The target was a carrier domain-containing protein from Actinomycetes, possibly a single domain of it: MTTGSSGTTAAGPELTAAVEKIWRDVLQVAEGEDDATFFELNGESISANRLTSRIEAEFGVRIEVGDLFEEDPDAAGLARMVADRLGDPSRV

The starting binder was a nanobody, numbered sequentially along its chain: QLQLVESGGGLVQAGGSMRLSCAASRNTRNSLVGWHRQAPGKQRELVAKILLDYIDYADSVKGRFTISRDNTKNTVYLQMNSLKVEDTAVYYCAAYDSATRRWYWGQGTQVTVSS

The predicted pose of the binder on its target:
């Protein structure tokens, strides 16, 4: 069994929408690119730092730039990463 | 600065119920808000947290405690049911304020559960 059972902390629609707003603003998502991943949107170290910094500023949740590069998420994937970090008991 | 004021604590019999309130000086709708508790001689522990539609609880209180939010009053609640003597603690509200990028804590409210 994979550790995918931690998905019980999966992002609901409100958290997902809040993360997607940051995603679109930072990566300047064009019409028709709604399911593109970080690298497909030409993500790189500067935009990764901006994205993770905005998430930390807004939610108090730290996501490492290295995790972004390894996961290469789309917007929904990033919201899942945020929900996983919210589930960490050391975060509040 | 964000100010938080807890209220609603007091003395209650085991098996009883109590609702705590955390009133914020500003809207915390998009802020991570948590309830913590600290019993004498013990470390402070997280009880429940809420951010938008994300809610989570410590295992020790699941099924008995419910966190909720009333955005019209800038208030987060902790409904505590089926209280046990081990729930006796000072309960603290904490919130992350995105405007200052800092955590703020209330001064706490005492909950005492007698058997």
């Amino acid at each position: 069994m994979t550790t995918g059972s931690s998905g019980t902390t999966a992002a609901g629609p409100e958290l997902t929408a809040a993360v997607e707003k940051i995603w679109r603003d930072v990566l300047q998502v064009a019409e028709g690119e709604d399911d593109a991943t970080f690298f497909e949107l030409n993500g790189e170290s500067i935009s990764a730092n901006r994205l993770t910094s905005r998430i930390e500023a807004e939610f108090g949740v730290r996501i490492e730039v290295g995790d972004l590069f390894e996961e290469d998420p789309d917007a929904a994937g990033l919201a899942r990463m945020v929900a996983d970090r919210l589930g960490d008991p050391s975060r509040v | 600065q964000l100010q938080l004021v807890e209220s609603g604590g007091g003395l209650v019999q085991a098996g009883g119920s109590m609702r705590l309130s955390c009133a914020a000086s500003r809207n915390t709708r998009n802020s991570l808000v948590g309830w913590h508790r600290q019993a004498p001689g013990k470390q402070r522990e997280l009880v429940a947290k809420i951010l938008l539609d994300y809610i989570d609880y410590a295992d020790s209180v699941k099924g008995r405690f419910t966190i909720s939010r009333d955005n019209t009053k800038n208030t987060v609640y902790l409904q505590m049911n089926s209280l046990k003597v081990e729930d006796t603690a000072v309960y603290y509200c904490a919130a992350y304020d995105s405007a200052t990028r800092r955590w703020y804590w209330g001064q706490g409210t005492q909950v005492t559960v007698s058997s």

All structures and changes in binding described here were predicted by computation, and none was measured.

In the first step, predicted affinity for the binder variant D53->W/D56->Y/S98->W was severely compromised. In CDR2, D53 had hydrogen-bonded to the backbone of target E14 and L15, and D56 had only grazed target G87, while S98 in CDR3 had rested against target E58. The variant could not be placed reliably on the target. Losing the D53 bonds was a plausible cause, although the three replacements were not separated. The starting binder remained the parent sequence.

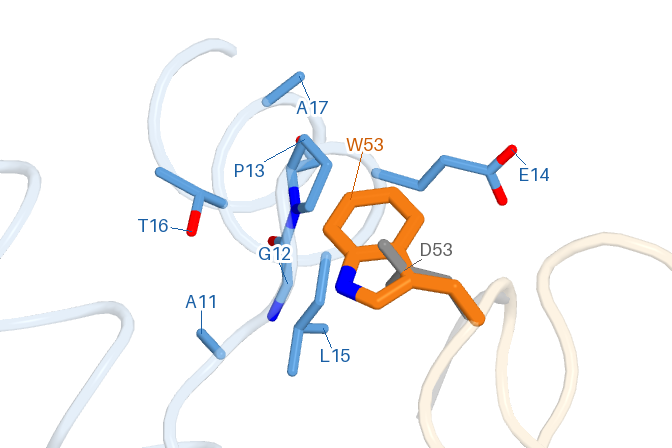
D53->W laid onto the parent's pose near target G12, E14 and L15, with the old side chain gray, the new one orange and target residues blue. Only one of the repeated predictions is pictured each time, with dashes for its possible hydrogen bonds; the description keeps to bonds found in a majority of the models.

What the Y96->N variant did to predicted binding, relative to the parent sequence, was reduce it sharply. The CDR3 tyrosine had lain against target A57, F59 and G60 and hydrogen-bonded to the backbone of target E56 and A57, at the end of a helix. Asparagine can also form hydrogen bonds, but it probably lacked the reach and broad surface of the ring. No dependable binding geometry emerged, and the replacement was dropped.

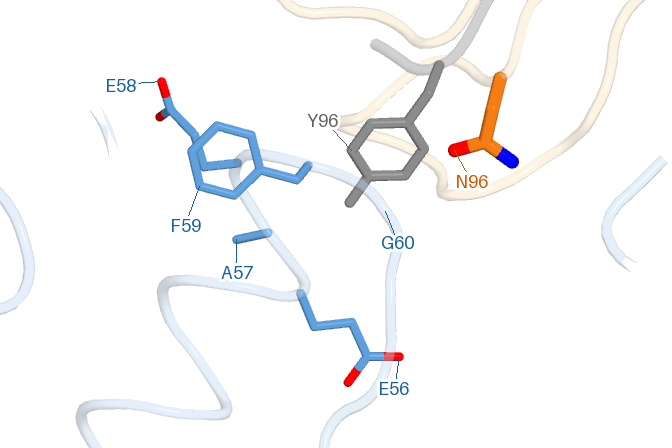
Y96->N beside target E56, A57, F59 and G60.

With L32->Y/D53->R/Y96->R, the modelled hold of the binder on the target loosened greatly. L32 in CDR1 had made a nonpolar contact with target L86, and binder D53 and Y96 had bonded to separate stretches of target backbone. The variant had no well-defined position on the target. Two flexible, positively charged arginines may have disrupted both attachments at once, but no single replacement could be blamed, and none was kept.

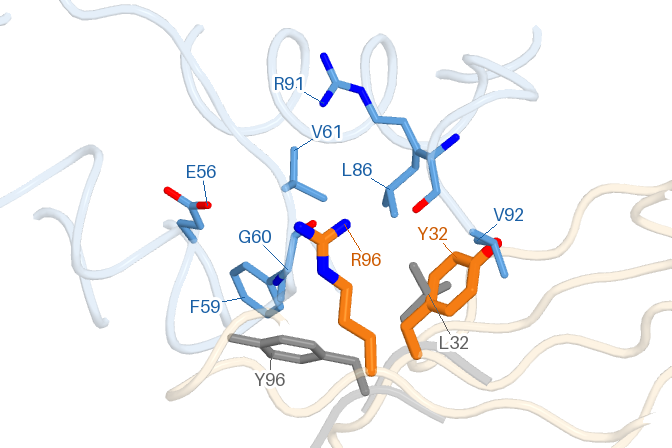
Y96->R and L32->Y laid onto the parent's pose near target E56, F59, G60 and L86.

Where D56->Y was made alone, the binder's predicted affinity climbed. The aspartate had scarcely reached target G87, whereas the tyrosine settled against it, plausibly because glycine leaves its backbone accessible to a flat ring. Nearby, binder K49 gained contact with target L86 and a hydrogen bond to the backbone of target V92. Binder Y54 gained contact with target L15 but lost its bond to the backbone of target L86. This variant became the parent sequence, and its result suggested that the loss in the first step involved the other two replacements.

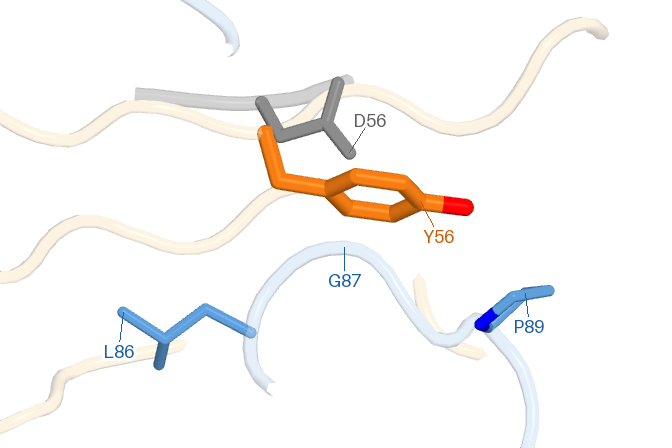
D56->Y beside target L86, G87 and P89.

Computed affinity for K49->D was heavily compromised. This CDR2 lysine had lain along target L86 and V92 and hydrogen-bonded to the backbone of both. Aspartate is shorter, oppositely charged and unable to donate hydrogen bonds to backbone carbonyls, which probably explained why no credible complex was obtained. The lysine was retained.

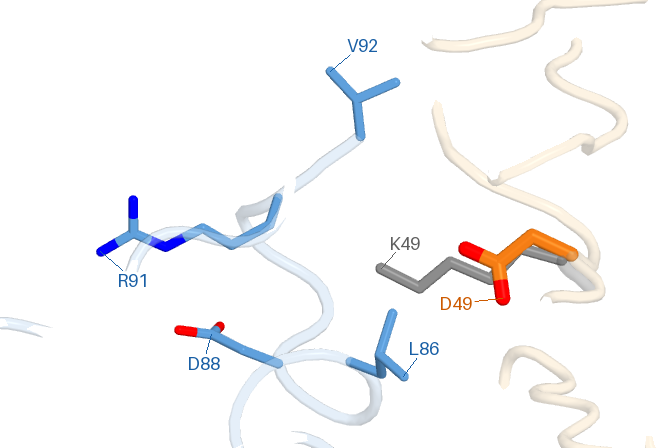
K49->D laid onto the parent's pose near target L86, D88, R91 and V92.

The effect of D53->L on predicted binding was to reduce it steeply. Binder D53 had sat close to the like charge of target E14, yet it had also touched target G12 and E14 and bonded to the backbone of E14 and L15. Leucine removed the charge and the side-chain hydrogen bonding together, and the binder's placement became uncertain. Aspartate suits the exposed amides at the start of a helix, and that benefit apparently outweighed any repulsion. D53 stayed.

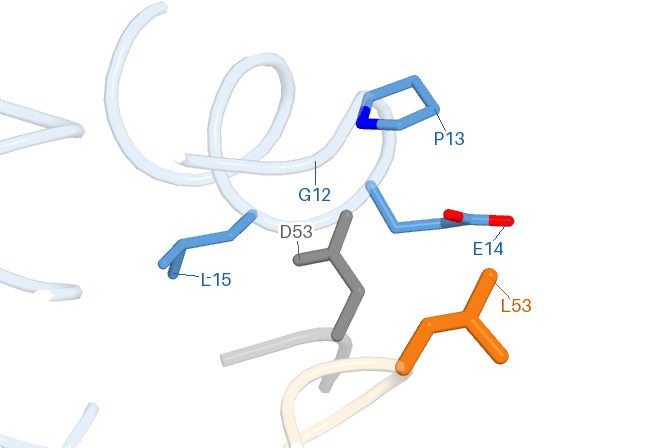
D53->L beside target G12, P13, E14 and L15.

With L52->F/Y96->W/S98->P, the binder's predicted hold on the target tightened. In CDR2, F52 kept the leucine's contacts with target E14 and L15 and extended to target A18 and F59. In CDR3, W96 reproduced the tyrosine's packing and backbone hydrogen bonds, and P98 met target E58 as the serine had. Fuller coverage of a nonpolar patch by the phenyl ring, and perhaps a stiffer loop from proline, could have contributed, although the step did not apportion the gain. All three replacements entered the parent sequence.

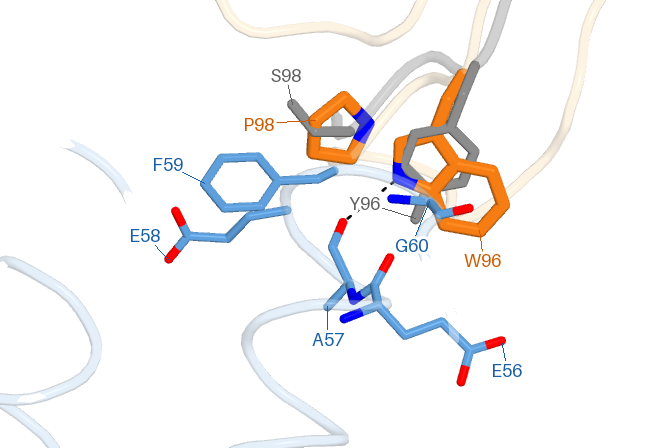
Y96->W and S98->P beside target E56, A57, E58, F59 and G60.

Where W96->I was made, expected affinity fell a long way. Isoleucine touched only target G60, giving up the contacts with target A57 and F59 and the bonds to the backbone of target E56 and A57. Binder K49 also lost its grip on target V92. Together with the asparagine result, this suggested that position 96 needed both a large ring and a hydrogen-bond donor, as tyrosine and tryptophan provide. W96 was kept.

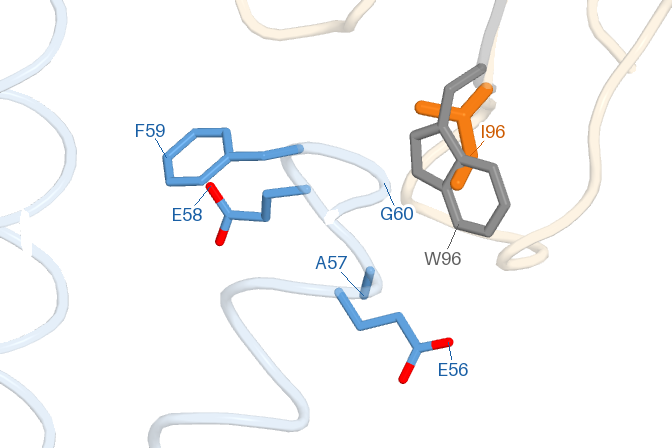
W96->I beside target E56, A57, F59 and G60.

Predicted affinity for L51->Y/F52->N/Y54->G was badly compromised. In the parent's CDR2, L51 had contacted target L15, F59 and L86, and F52 had covered the adjoining surface. Binder Y54 had rested on target T9, L15, A83 and L86 while bonding to the backbone of target A83 and G87. The variant gave no trustworthy arrangement and was discarded. Removing two rings while enlarging their neighbor probably dismantled this largely hydrophobic cluster.

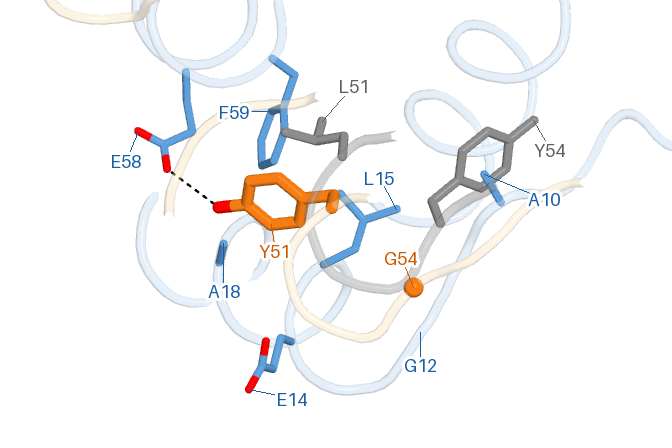
Y54->G and L51->Y near target G12, E14, L15, A18 and F59.

Relative to the parent sequence, L32->Y/L51->G/Y54->T greatly reduced modelled binding. Binder Y32 reached target F59 and V61 as well as L86, but G51 made no lasting contact. Binder T54 kept only target L15 among the tyrosine's partners and bonded instead to the backbone of target G12. Elsewhere, binder L46 met target G87 and binder D53 met target P13, while K49 no longer packed against target V92. The new contacts apparently could not make up for the thinned CDR2 cluster, and the parent sequence stood.

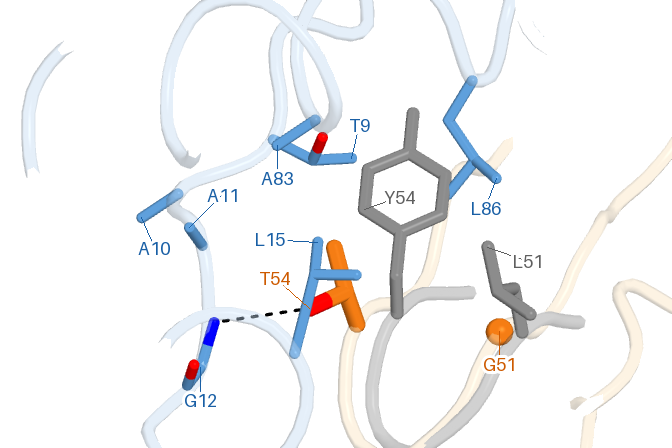
Y54->T and L51->G near target T9, G12, L15, A83 and L86.

With L32->W, the computed hold on the target loosened drastically. The CDR1 leucine had touched only target L86, and with tryptophan in its place the binder could not be positioned with any certainty. The rigid indole may have been too bulky for this site, although there were no reliable new contacts to confirm a clash. The replacement was not adopted.

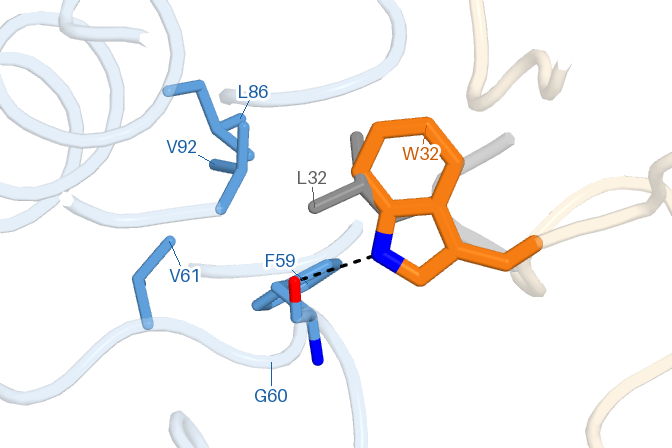
L32->W near target F59, V61 and L86.

Where L32->Y/Y56->F/W103->M was introduced, predicted affinity dropped sharply. Binder Y32 merely preserved the contact with target L86. F56 lost the tyrosine's contacts with target G87 and P89, and M103 in CDR3 lost the tryptophan's contact with target V92. Binder K49 also released V92, and binder Y54 lost its bond to the backbone of G87. These losses pointed to weaker support of the target's C-terminal loop, without isolating one replacement. None was carried forward.

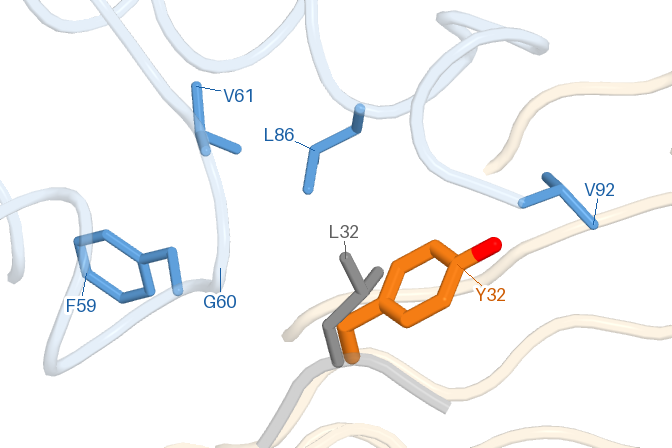
L32->Y near target F59, V61, L86 and V92.

Modelled affinity for F52->L/I55->A/A99->L was strongly compromised. Returning to leucine at binder position 52 gave up target A18 and F59. Positions 55 in CDR2 and 99 in CDR3 had no persistent target contact before or after, so any effect of theirs was presumably indirect. The binder shifted, with D53 gaining target P13, K49 detaching from target V92 and Y54 losing its bond to target G87. The result was consistent with a benefit from F52 but did not establish it, and the parent sequence was unchanged.

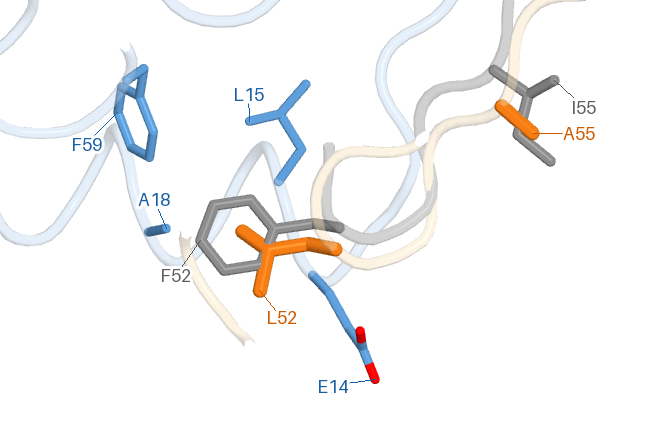
F52->L and I55->A with target E14, L15, A18 and F59.

What F52->W/Y54->M/Y56->I did to predicted binding was weaken it greatly. The three CDR2 rings had together spanned the target from E14 and A18 to G87 and P89. Tryptophan added bulk, methionine lacked the hydroxyl available for bonding to target A83 and G87, and isoleucine offered no flat face. Any of these changes might have accounted for the absence of a settled binding mode, and the variant was set aside.

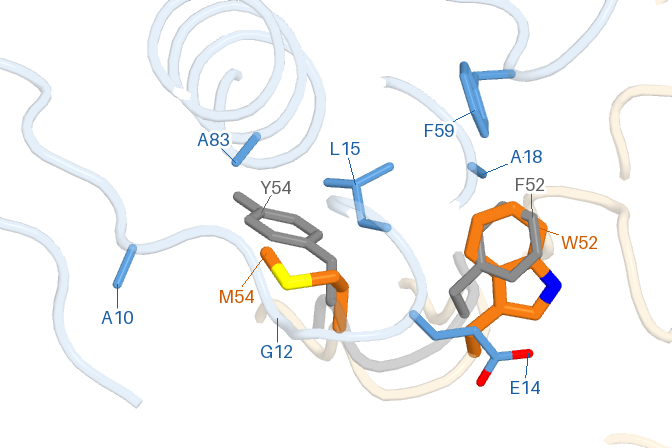
Y54->M and F52->W near target E14, L15, A18, F59 and A83.

With D53->R alone, the binder's expected hold loosened severely. An attraction to target E14 might have seemed likely, but no reliable complex was found. Like leucine and tryptophan, arginine cannot accept hydrogen bonds from backbone amides through its side chain. The aspartate's fit to the backbone of target E14 and L15 therefore appeared to matter more than charge pairing, and D53 was again retained.

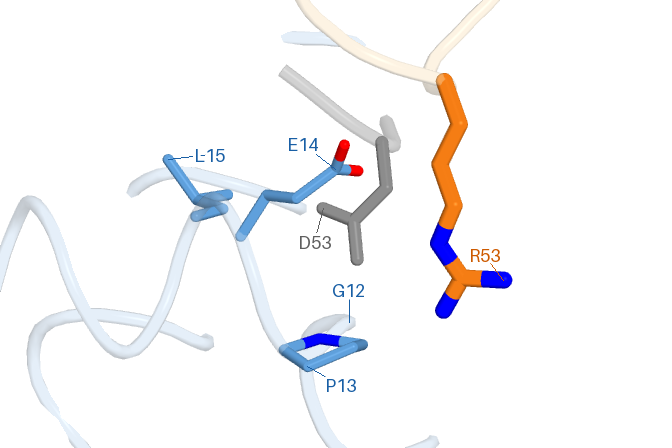
D53->R beside target G12, P13, E14 and L15.

Where L32->N was made, the binder's predicted affinity rose. This CDR1 position exchanged its nonpolar contact with target L86 for a hydrogen bond to the backbone of target F59. Binder K49 lost its bond to the backbone of target L86 and its packing against target V92, but kept its bond to V92. A compact amide able to pair with the backbone seemingly suited the site better than leucine or a large ring. The replacement was kept.

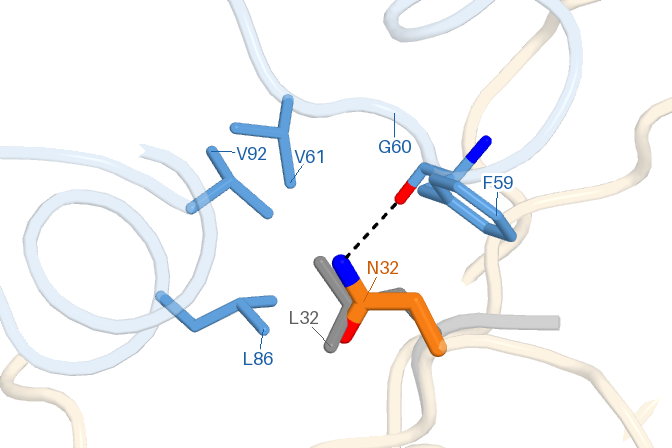
L32->N near target F59, G60, V61 and L86.

The best design overall carried L32->N/L52->F/D56->Y/Y96->W/S98->P and was predicted to bind far better than the starting nanobody, with a confidently modelled interface: QLQLVESGGGLVQAGGSMRLSCAASRNTRNSNVGWHRQAPGKQRELVAKILFDYIYYADSVKGRFTISRDNTKNTVYLQMNSLKVEDTAVYYCAAWDPATRRWYWGQGTQVTVSS

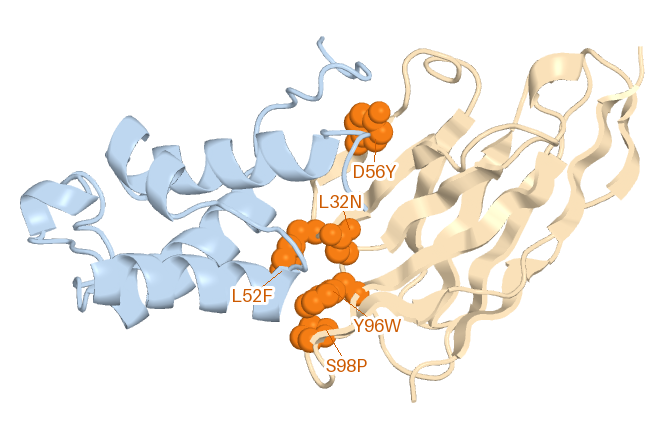
The whole final complex, with the target pale blue, the binder pale orange and the side chains that differ from the start as orange spheres.

The predictions favored a binder that combined hydrogen bonds to the target's backbone with nonpolar coverage of target L15, A18, F59 and L86. In CDR2, this meant leucine at 51, phenylalanine at 52 and tyrosine at 54 for packing, an aspartate at 53 to meet the backbone of target E14 and L15, and a long lysine donor at 49 with tyrosine at 56 for the target's C-terminal stretch. In CDR3, they favored a hydrogen-bonding aromatic at 96, accompanied in the best design by P98 against target E58 and W103 against target V92. In CDR1, they preferred a small polar asparagine at 32. The evidence was firmest for binder positions 32, 49, 53, 56 and 96, which were changed singly. The predictions disfavored tryptophan at 32, aspartate at 49, nonaromatic residues at 96, combinations that stripped rings from CDR2, and exchanging D53 for a hydrophobic or positive residue, despite its closeness to target E14.